# Substitutions in a nanobody designed against a phage tail assembly protein

Target, a phage tail assembly protein or one domain of it: MIVTLTKEITVGGEKVKELTIRAPEYDEIAKFGMPFSYSDHGSAKIDMSCTLAYLPVLADIPPSSAKQLLPKDLVTISMQIVGFFTASEVSVS

Starting nanobody, numbered sequentially along the chain: QVQLQESGGGLVQAGGSLRLSCAASGGTFSDYAMGWFRQAPGKEREFVAASTSDGGGTYYADSVRGRFTISRDNAKNTVYLEMNSLKPEDTAVYYCAAGTLRRDSYGKEYVELFWGQGTQVTVSS

Co-folded model of the target and the binder:
Amino acid sequence: MIVTLTKEITVGGEKVKELTIRAPEYDEIAKFGMPFSYSDHGSAKIDMSCTLAYLPVLADIPPSSAKQLLPKDLVTISMQIVGFFTASEVSVS
Amino acid sequence: QVQLQESGGGLVQAGGSLRLSCAASGGTFSDYAMGWFRQAPGKEREFVAASTSDGGGTYYADSVRGRFTISRDNAKNTVYLEMNSLKPEDTAVYYCAAGTLRRDSYGKEYVELFWGQGTQVTVSS
């Protein structure tokens, strides 16, 4: 999955405006956990700390580069990461 | 609490176009990033497109880049997905999504994500 950022970040001395974000592997899910939980009303809650733990690994960037991301980009990246975990688990029963 | 209602789905021939709409109510629309996901039969729900809350950023899955356009009209509390050059593999239920930053009782930030009910898009070959 390729993500275009609203603001460039610096990775390894290069200006980057796109991230390639891969699906997490089983061992990474075991390490970082499920990035979201259900609310009582059927919405999903996606922990920002969990997104920031996954993102350096899934995008292959240093944590210092991930800290350059704007909050509005982090919101949309969090939405995109949910797609790897099948949104059917976030629709409420 | 925001509620979302999709419309504009239907049957279309390959190469055709559709415009999906999603009306939001029950919240302050300008606080929400808006997006579209889709789910084909037997597949995971996948990301299609998103727009930042101010409309300054737009994001597309690689499979739809150049063919689909997301836009939003904050005066009408509505997000749109213009789908052009449709292919049979675009056949899916399309879900509107809204996300915003929240803070829990500990002060931890999270994104709260809300879903619509979905609208069926079928692209015949």
């Amino acid at each position: 999955m390729i993500v275009t950022l609203t603001k460039e970040i610096t990775v390894g001395g290069e200006k980057v405006k796109e991230l390639t974000i891969r699906a997490p592997e089983y061992d990474e899910i075991a390490k970082f956990g499920m990035p979201f939980s259900y609310s009582d009303h059927g919405s999903a809650k996606i922990d920002m700390s969990c997104t920031l733990a996954y993102l350096p690994v899934l995008a292959d960037i240093p944590p210092s580069s991930a800290k350059q991301l704007l909050p509005k980009d982090l919101v949309t990246i969090s939405m995109q990461i949910v797609g790897f975990f099948t949104a059917s688990e976030v629709s409420v029963s | 609490q925001v509620q979302l209602q999709e419309s504009g789905g239907g049957l279309v021939q390959a190469g055709g176009s559709l415009r999906l709409s999603c009306a939001a109510s029950g919240g302050t629309f300008s606080d929400y990033a808006m997006g579209w996901f889709r789910q084909a039969p037997g597949k995971e729900r996948e990301f299609v497109a998103a727009s930042t809350s101010d409309g300054g950023g737009t994001y597309y899955a690689d499979s739809v880049r150049g063919r689909f356009t997301i836009s939003r009209d904050n005066a009408k509390n509505t997000v749109y997905l213009e789908m052009n050059s449709l292919k049979p593999e675009d056949t899916a239920v399309y879900y509107c999504a809204a996300g915003t930053l929240r803070r829990d009782s500990y002060g931890k930030e999270y994104v709260e994500l809300f879903w619509g009910q979905g609208t069926q898009v079928t692209v015949s070959s």

All structures and binding outcomes described here came from computer prediction, and none was measured.

1. We began with Y106S in the nanobody's CDR3, where Tyr106 made no lasting contact with the target. Predicted binding was essentially unchanged. Serine made none either, so the ring seemed dispensable, and we stayed with the starting design.

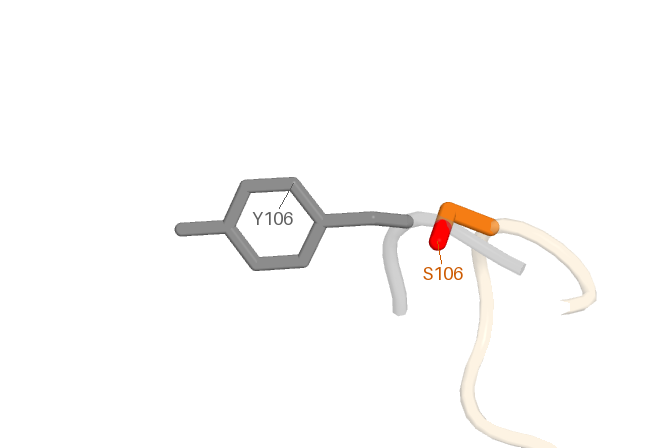
Y106S, with no target residue near enough to draw; close-ups show old side chains in gray, new ones in orange and target residues in blue. Throughout, dashed lines are the polar contacts of just the one model drawn; the discussion ignores those that don't recur across predictions.

2. Next came L101W+L113M, both in CDR3. Leu101 only grazed the target's Met48, Pro71 and Val75. Leu113 lay against target Ile46, Met79 and Val82 and formed a backbone hydrogen bond with Ala44. Predicted binding was greatly improved, making this the best design so far. Trp101 settled against Met48, Pro71, Leu74 and Val75, while Met113 kept the backbone bond and rested on Ala44, Met79 and Val82. The nanobody's Arg45 also gained a backbone hydrogen bond to target Thr86. The broad indole probably covered its hydrophobic patch better, though this mutant could not separate the two substitutions.

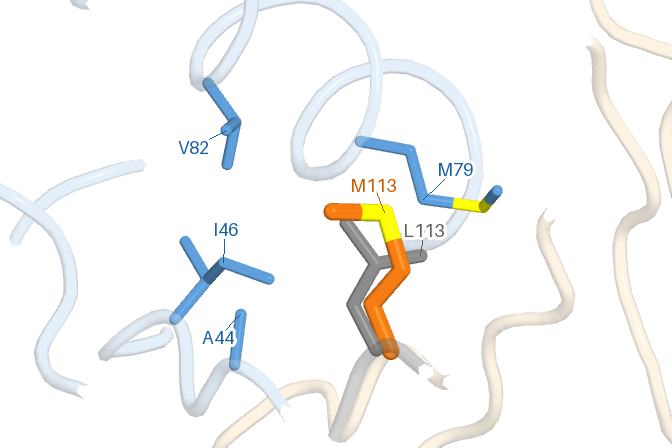
L113M beside target Ala44, Ile46, Met79 and Val82.

3. V111H replaced a CDR3 valine that paired backbones with target Ile46 and nestled against Ile46, Val75 and Ser78. Here predicted binding was greatly reduced, and no reliable complex emerged. A larger, polar ring probably fitted poorly in this mostly hydrophobic site.

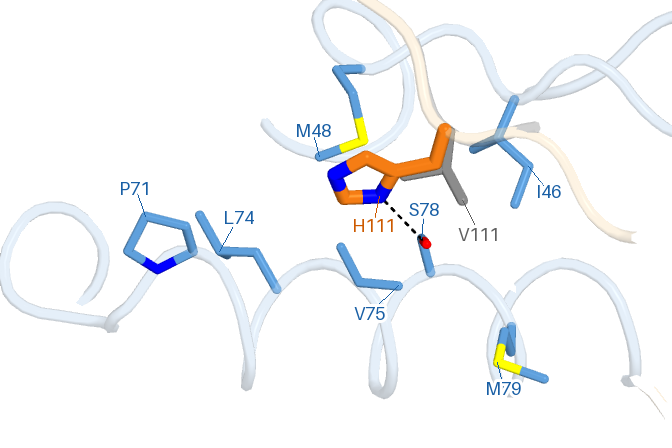
V111H among target Ile46, Met48, Pro71, Leu74, Val75, Ser78 and Met79.

4. T52Y+M113V altered CDR2's Thr52, which touched target Lys72 and Asp73, and Met113, which touched Ala44, Met79 and Val82. The pair sharply reduced predicted binding. The nanobody shifted, with Tyr52 meeting target Thr6 and Lys72 and hydrogen-bonding to Thr76. Val113 kept the backbone bond, but its side chain reached only Met79. Tyrosine may have been too bulky, valine too short, or both.

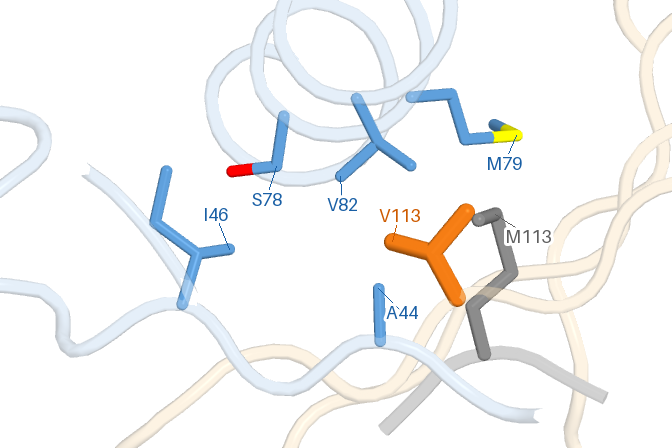
M113V beside target Ala44, Ile46, Ser78, Met79 and Val82.

5. W101F changed the ring lying across the target's Met48, Pro71, Leu74 and Val75. Predicted binding was reduced, so tryptophan stayed. Phenylalanine held on to Met48 alone, suggesting that, like the original leucine, it was too small to span the patch.

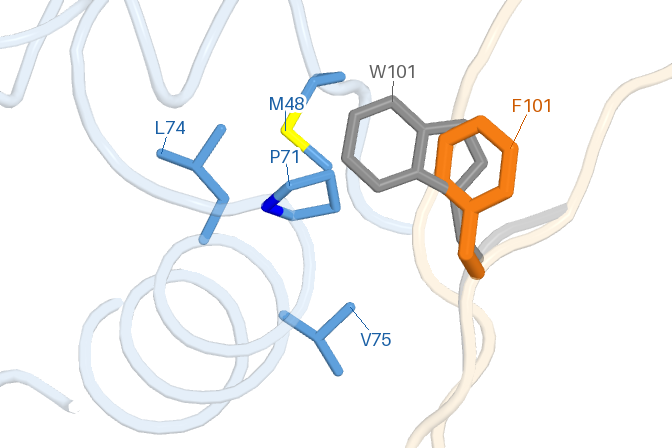
W101F beside target Met48, Pro71, Leu74 and Val75.

6. Back in CDR2 was Y59V. Tyr59 leaned on target Val3, Thr76 and Ile77 and hydrogen-bonded to Asp73. Predicted binding was improved, and we carried this mutant forward. Valine gave up the hydrogen bonding and touched Val3 and Gln80, while the nanobody's Ala33, Phe47 and Ala50 gained contact with target Val75, Met79 and Thr76, respectively. Removing the ring may have let this face sit closer to the target's helix.

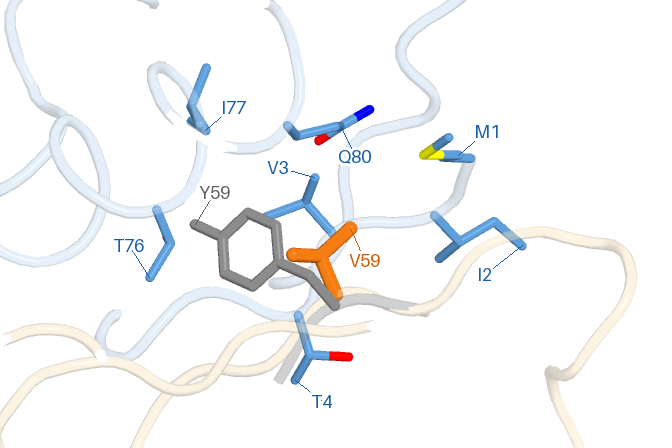
Y59V near target Val3, Thr76, Ile77 and Gln80.

7. Y110F removed the hydroxyl from a CDR3 tyrosine resting against target Lys45. This left predicted binding about the same. Phenylalanine made the same contact, so the hydroxyl apparently added little, and the substitution was not kept.

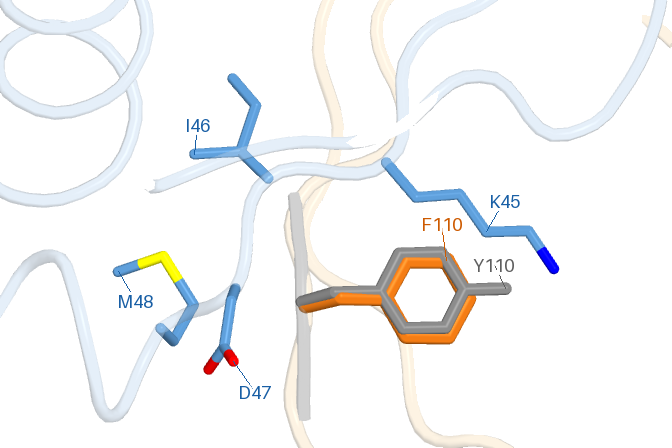
Y110F beside target Lys45, Ile46, Asp47 and Met48.

8. D54E+T58M involved two CDR2 residues: Asp54 formed a salt bridge with target Lys72, and Thr58 a backbone hydrogen bond with target Thr4. Predicted binding was about unchanged, and neither was adopted. Met58 preserved its bond, which needs only main-chain atoms. Glu54 merely brushed Lys72, hinting that the salt bridge was not essential.

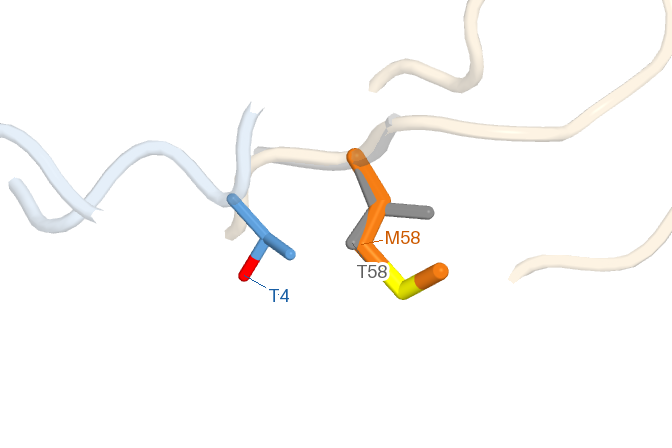
T58M beside target Thr4.

9. In CDR1, T28I replaced a threonine with no persistent target contact. There was no real change in predicted binding. Isoleucine also stayed clear of the target, presumably leaving its added hydrophobic surface nothing to cover, and threonine remained.

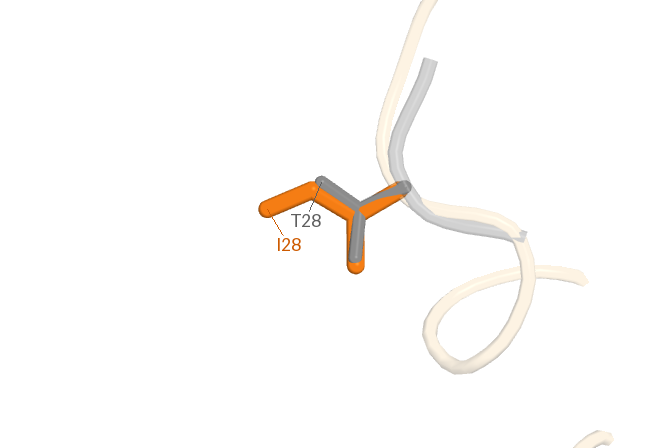
T28I, with no target residue near enough to draw.

10. We returned to Thr52 with T52Q. By then this threonine touched the target's Thr6, Lys72, Asp73 and Thr76. The mutant showed reduced predicted binding. Glutamine hydrogen-bonded to Thr6 and Asp73, but the nanobody's Asp54 no longer lay against target Lys72, nor its Val111 against Met48. As perhaps with tyrosine, a larger side chain seemed to disturb the fit more than its new bonds could repay.

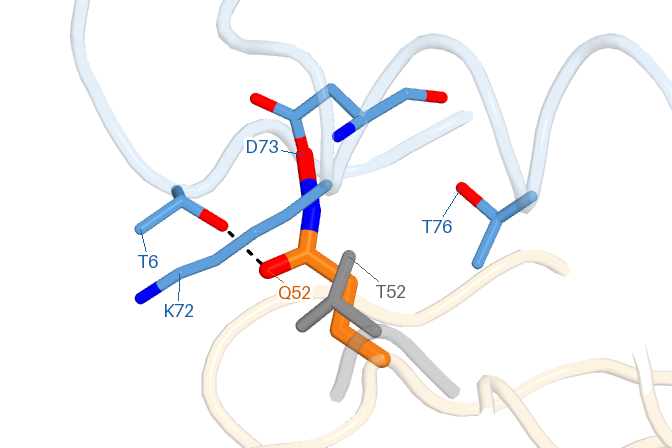
T52Q among target Thr6, Lys72, Asp73 and Thr76.

11. G57R added a long, charged side chain to CDR2, where Gly57 skimmed target Thr4, Leu5, Thr6 and Asp73. Predicted binding was reduced. Arginine touched Thr4 and hydrogen-bonded to the Leu5 backbone, but the nanobody's Thr58 lost its backbone bond to Thr4, and its Thr52 lost Thr6 and Asp73. Glycine probably allowed the loop a closer approach.

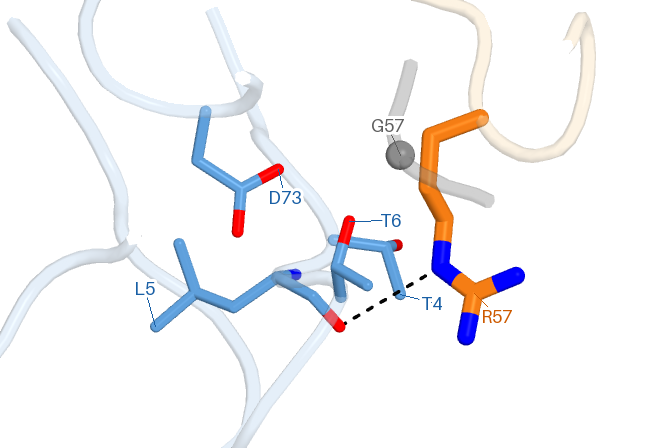
G57R beside target Thr4, Leu5, Thr6 and Asp73.

12. V111T+E112W changed CDR3 neighbors. Val111 paired backbones with target Ile46 and touched Ile46, Met48 and Val75, while Glu112 hydrogen-bonded to target Ser43. Together they greatly reduced predicted binding, leaving no trustworthy bound arrangement. Threonine may have brought unwelcome polarity, as histidine might have earlier, but trading glutamate for a bulky tryptophan could equally have been responsible.

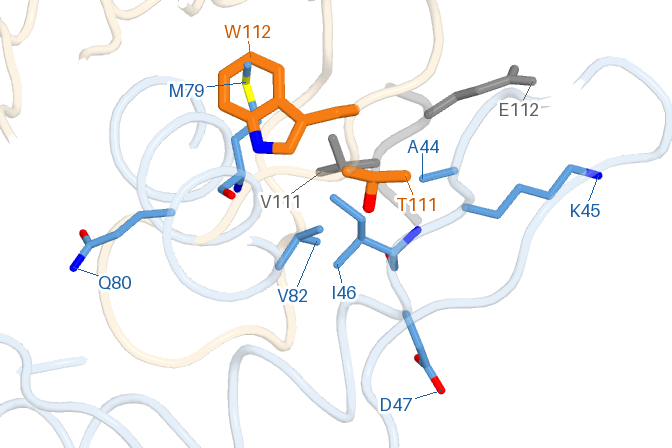
V111T+E112W laid onto the earlier design's pose, near target Ala44, Lys45, Ile46, Asp47, Met79, Gln80 and Val82.

13. G35R replaced a CDR1 glycine in slight contact with target Met79. Predicted binding was severely reduced, and the complex could not be modeled with confidence. Most likely there was no room for a long, charged side chain against the hydrophobic face of the target's helix.

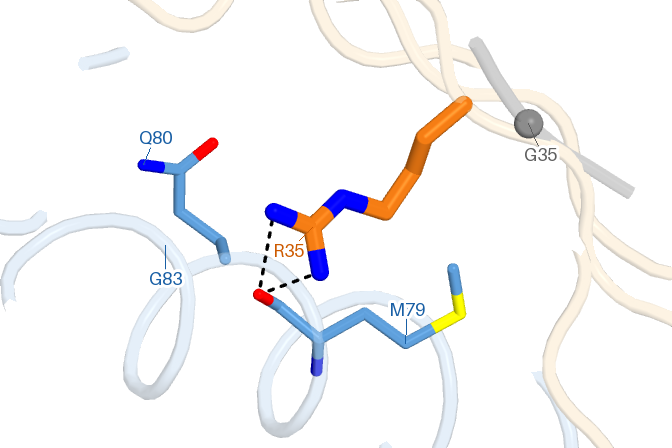
G35R near target Met79, Gln80 and Gly83.

14. With Y110L we revisited the tyrosine lying on target Lys45. Predicted binding was roughly unchanged, so tyrosine stayed. Leucine only grazed target Ile46 and Met48, and the nanobody's Arg102 came near the similarly charged Lys45. Even the ring appeared optional here.

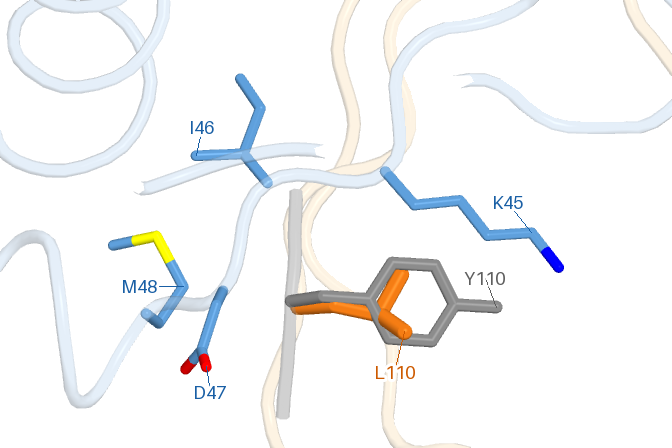
Y110L beside target Lys45, Ile46, Asp47 and Met48.

15. K108N replaced a CDR3 lysine that formed a salt bridge with target Asp47. This made little difference to predicted binding and was not retained. Asparagine had no stable target contact, suggesting the bridge was worth little, as is common for charge pairs exposed to water.

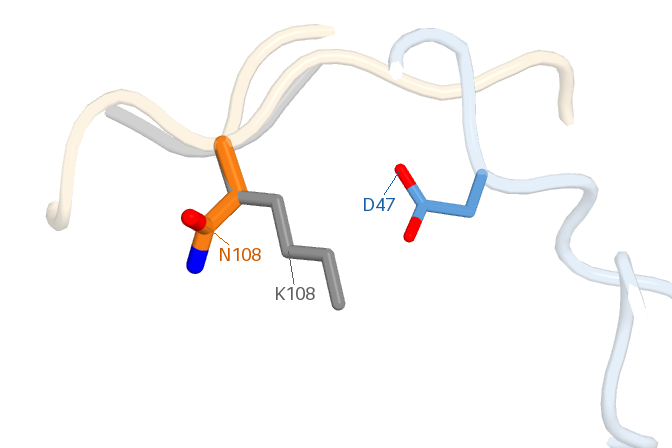
K108N near target Asp47.

16. Next door was E109P, where Glu109 touched target Met48 and shared a backbone hydrogen bond with it. Predicted binding was improved, and this became the best design so far. Proline lost that bond and scarcely reached Met48, while the nanobody's Trp101 gained a hydrogen bond to the backbone of target Pro71. Proline may have stiffened CDR3 in a favorable shape, but the contacts alone did not explain the gain.

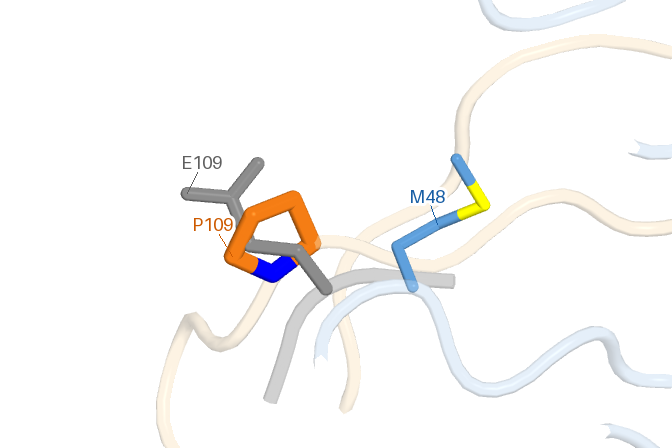
E109P beside target Met48.

17. S51N+Y110F combined a change at CDR2's Ser51, which lightly touched target Thr76, with another at Tyr110, still against target Lys45. Predicted binding was effectively unchanged, and we kept neither. Both new residues reproduced the old contacts, apparently offering the target nothing more.

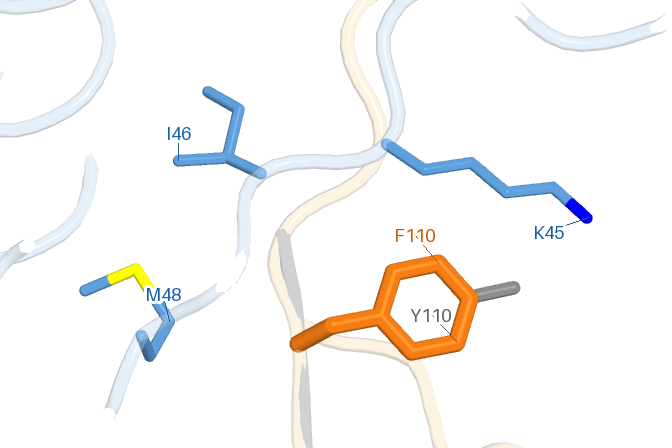
Y110F beside target Lys45, Ile46 and Met48.

The best design overall was mutant 16, carrying Y59V+L101W+E109P+L113M, with a confidently modeled interface and predicted binding greatly improved over the start.

Its sequence: QVQLQESGGGLVQAGGSLRLSCAASGGTFSDYAMGWFRQAPGKEREFVAASTSDGGGTVYADSVRGRFTISRDNAKNTVYLEMNSLKPEDTAVYYCAAGTWRRDSYGKPYVEMFWGQGTQVTVSS

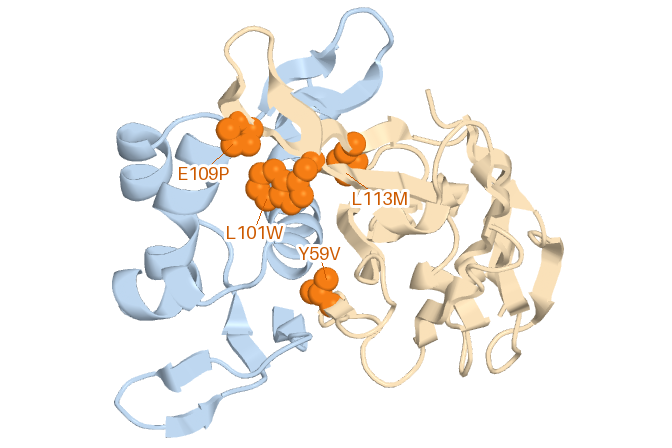
The final complex, with the target pale blue, the nanobody pale orange and side chains differing from the start as orange spheres.

So what did this target want? The predictions favored a CDR3 that paired backbones with target Ala44 and Ile46 and covered the hydrophobic surface alongside. That meant tryptophan at nanobody position 101, spanning target Met48, Pro71, Leu74 and Val75, and a compact, nonpolar valine at 111. Methionine at 113 reached target Met79 and Val82, although its own benefit was never isolated. The best design also kept Glu112 bonded to target His41 and Ser43, and proline was preferred over glutamate at 109.

Across CDR1 and CDR2, the predictions favored small residues that let the surfaces meet: Gly35, Thr52, Gly57 and Val59, with the backbone at 58 bonded to target Thr4. They argued against bulk at those four positions, a smaller ring at 101 and probably polarity at 111, while nanobody positions 28, 51, 54, 106, 108 and 110 tolerated the changes tried. Overall, close fit and hydrophobic coverage appeared to matter more to predicted binding than extra hydrogen bonds or salt bridges.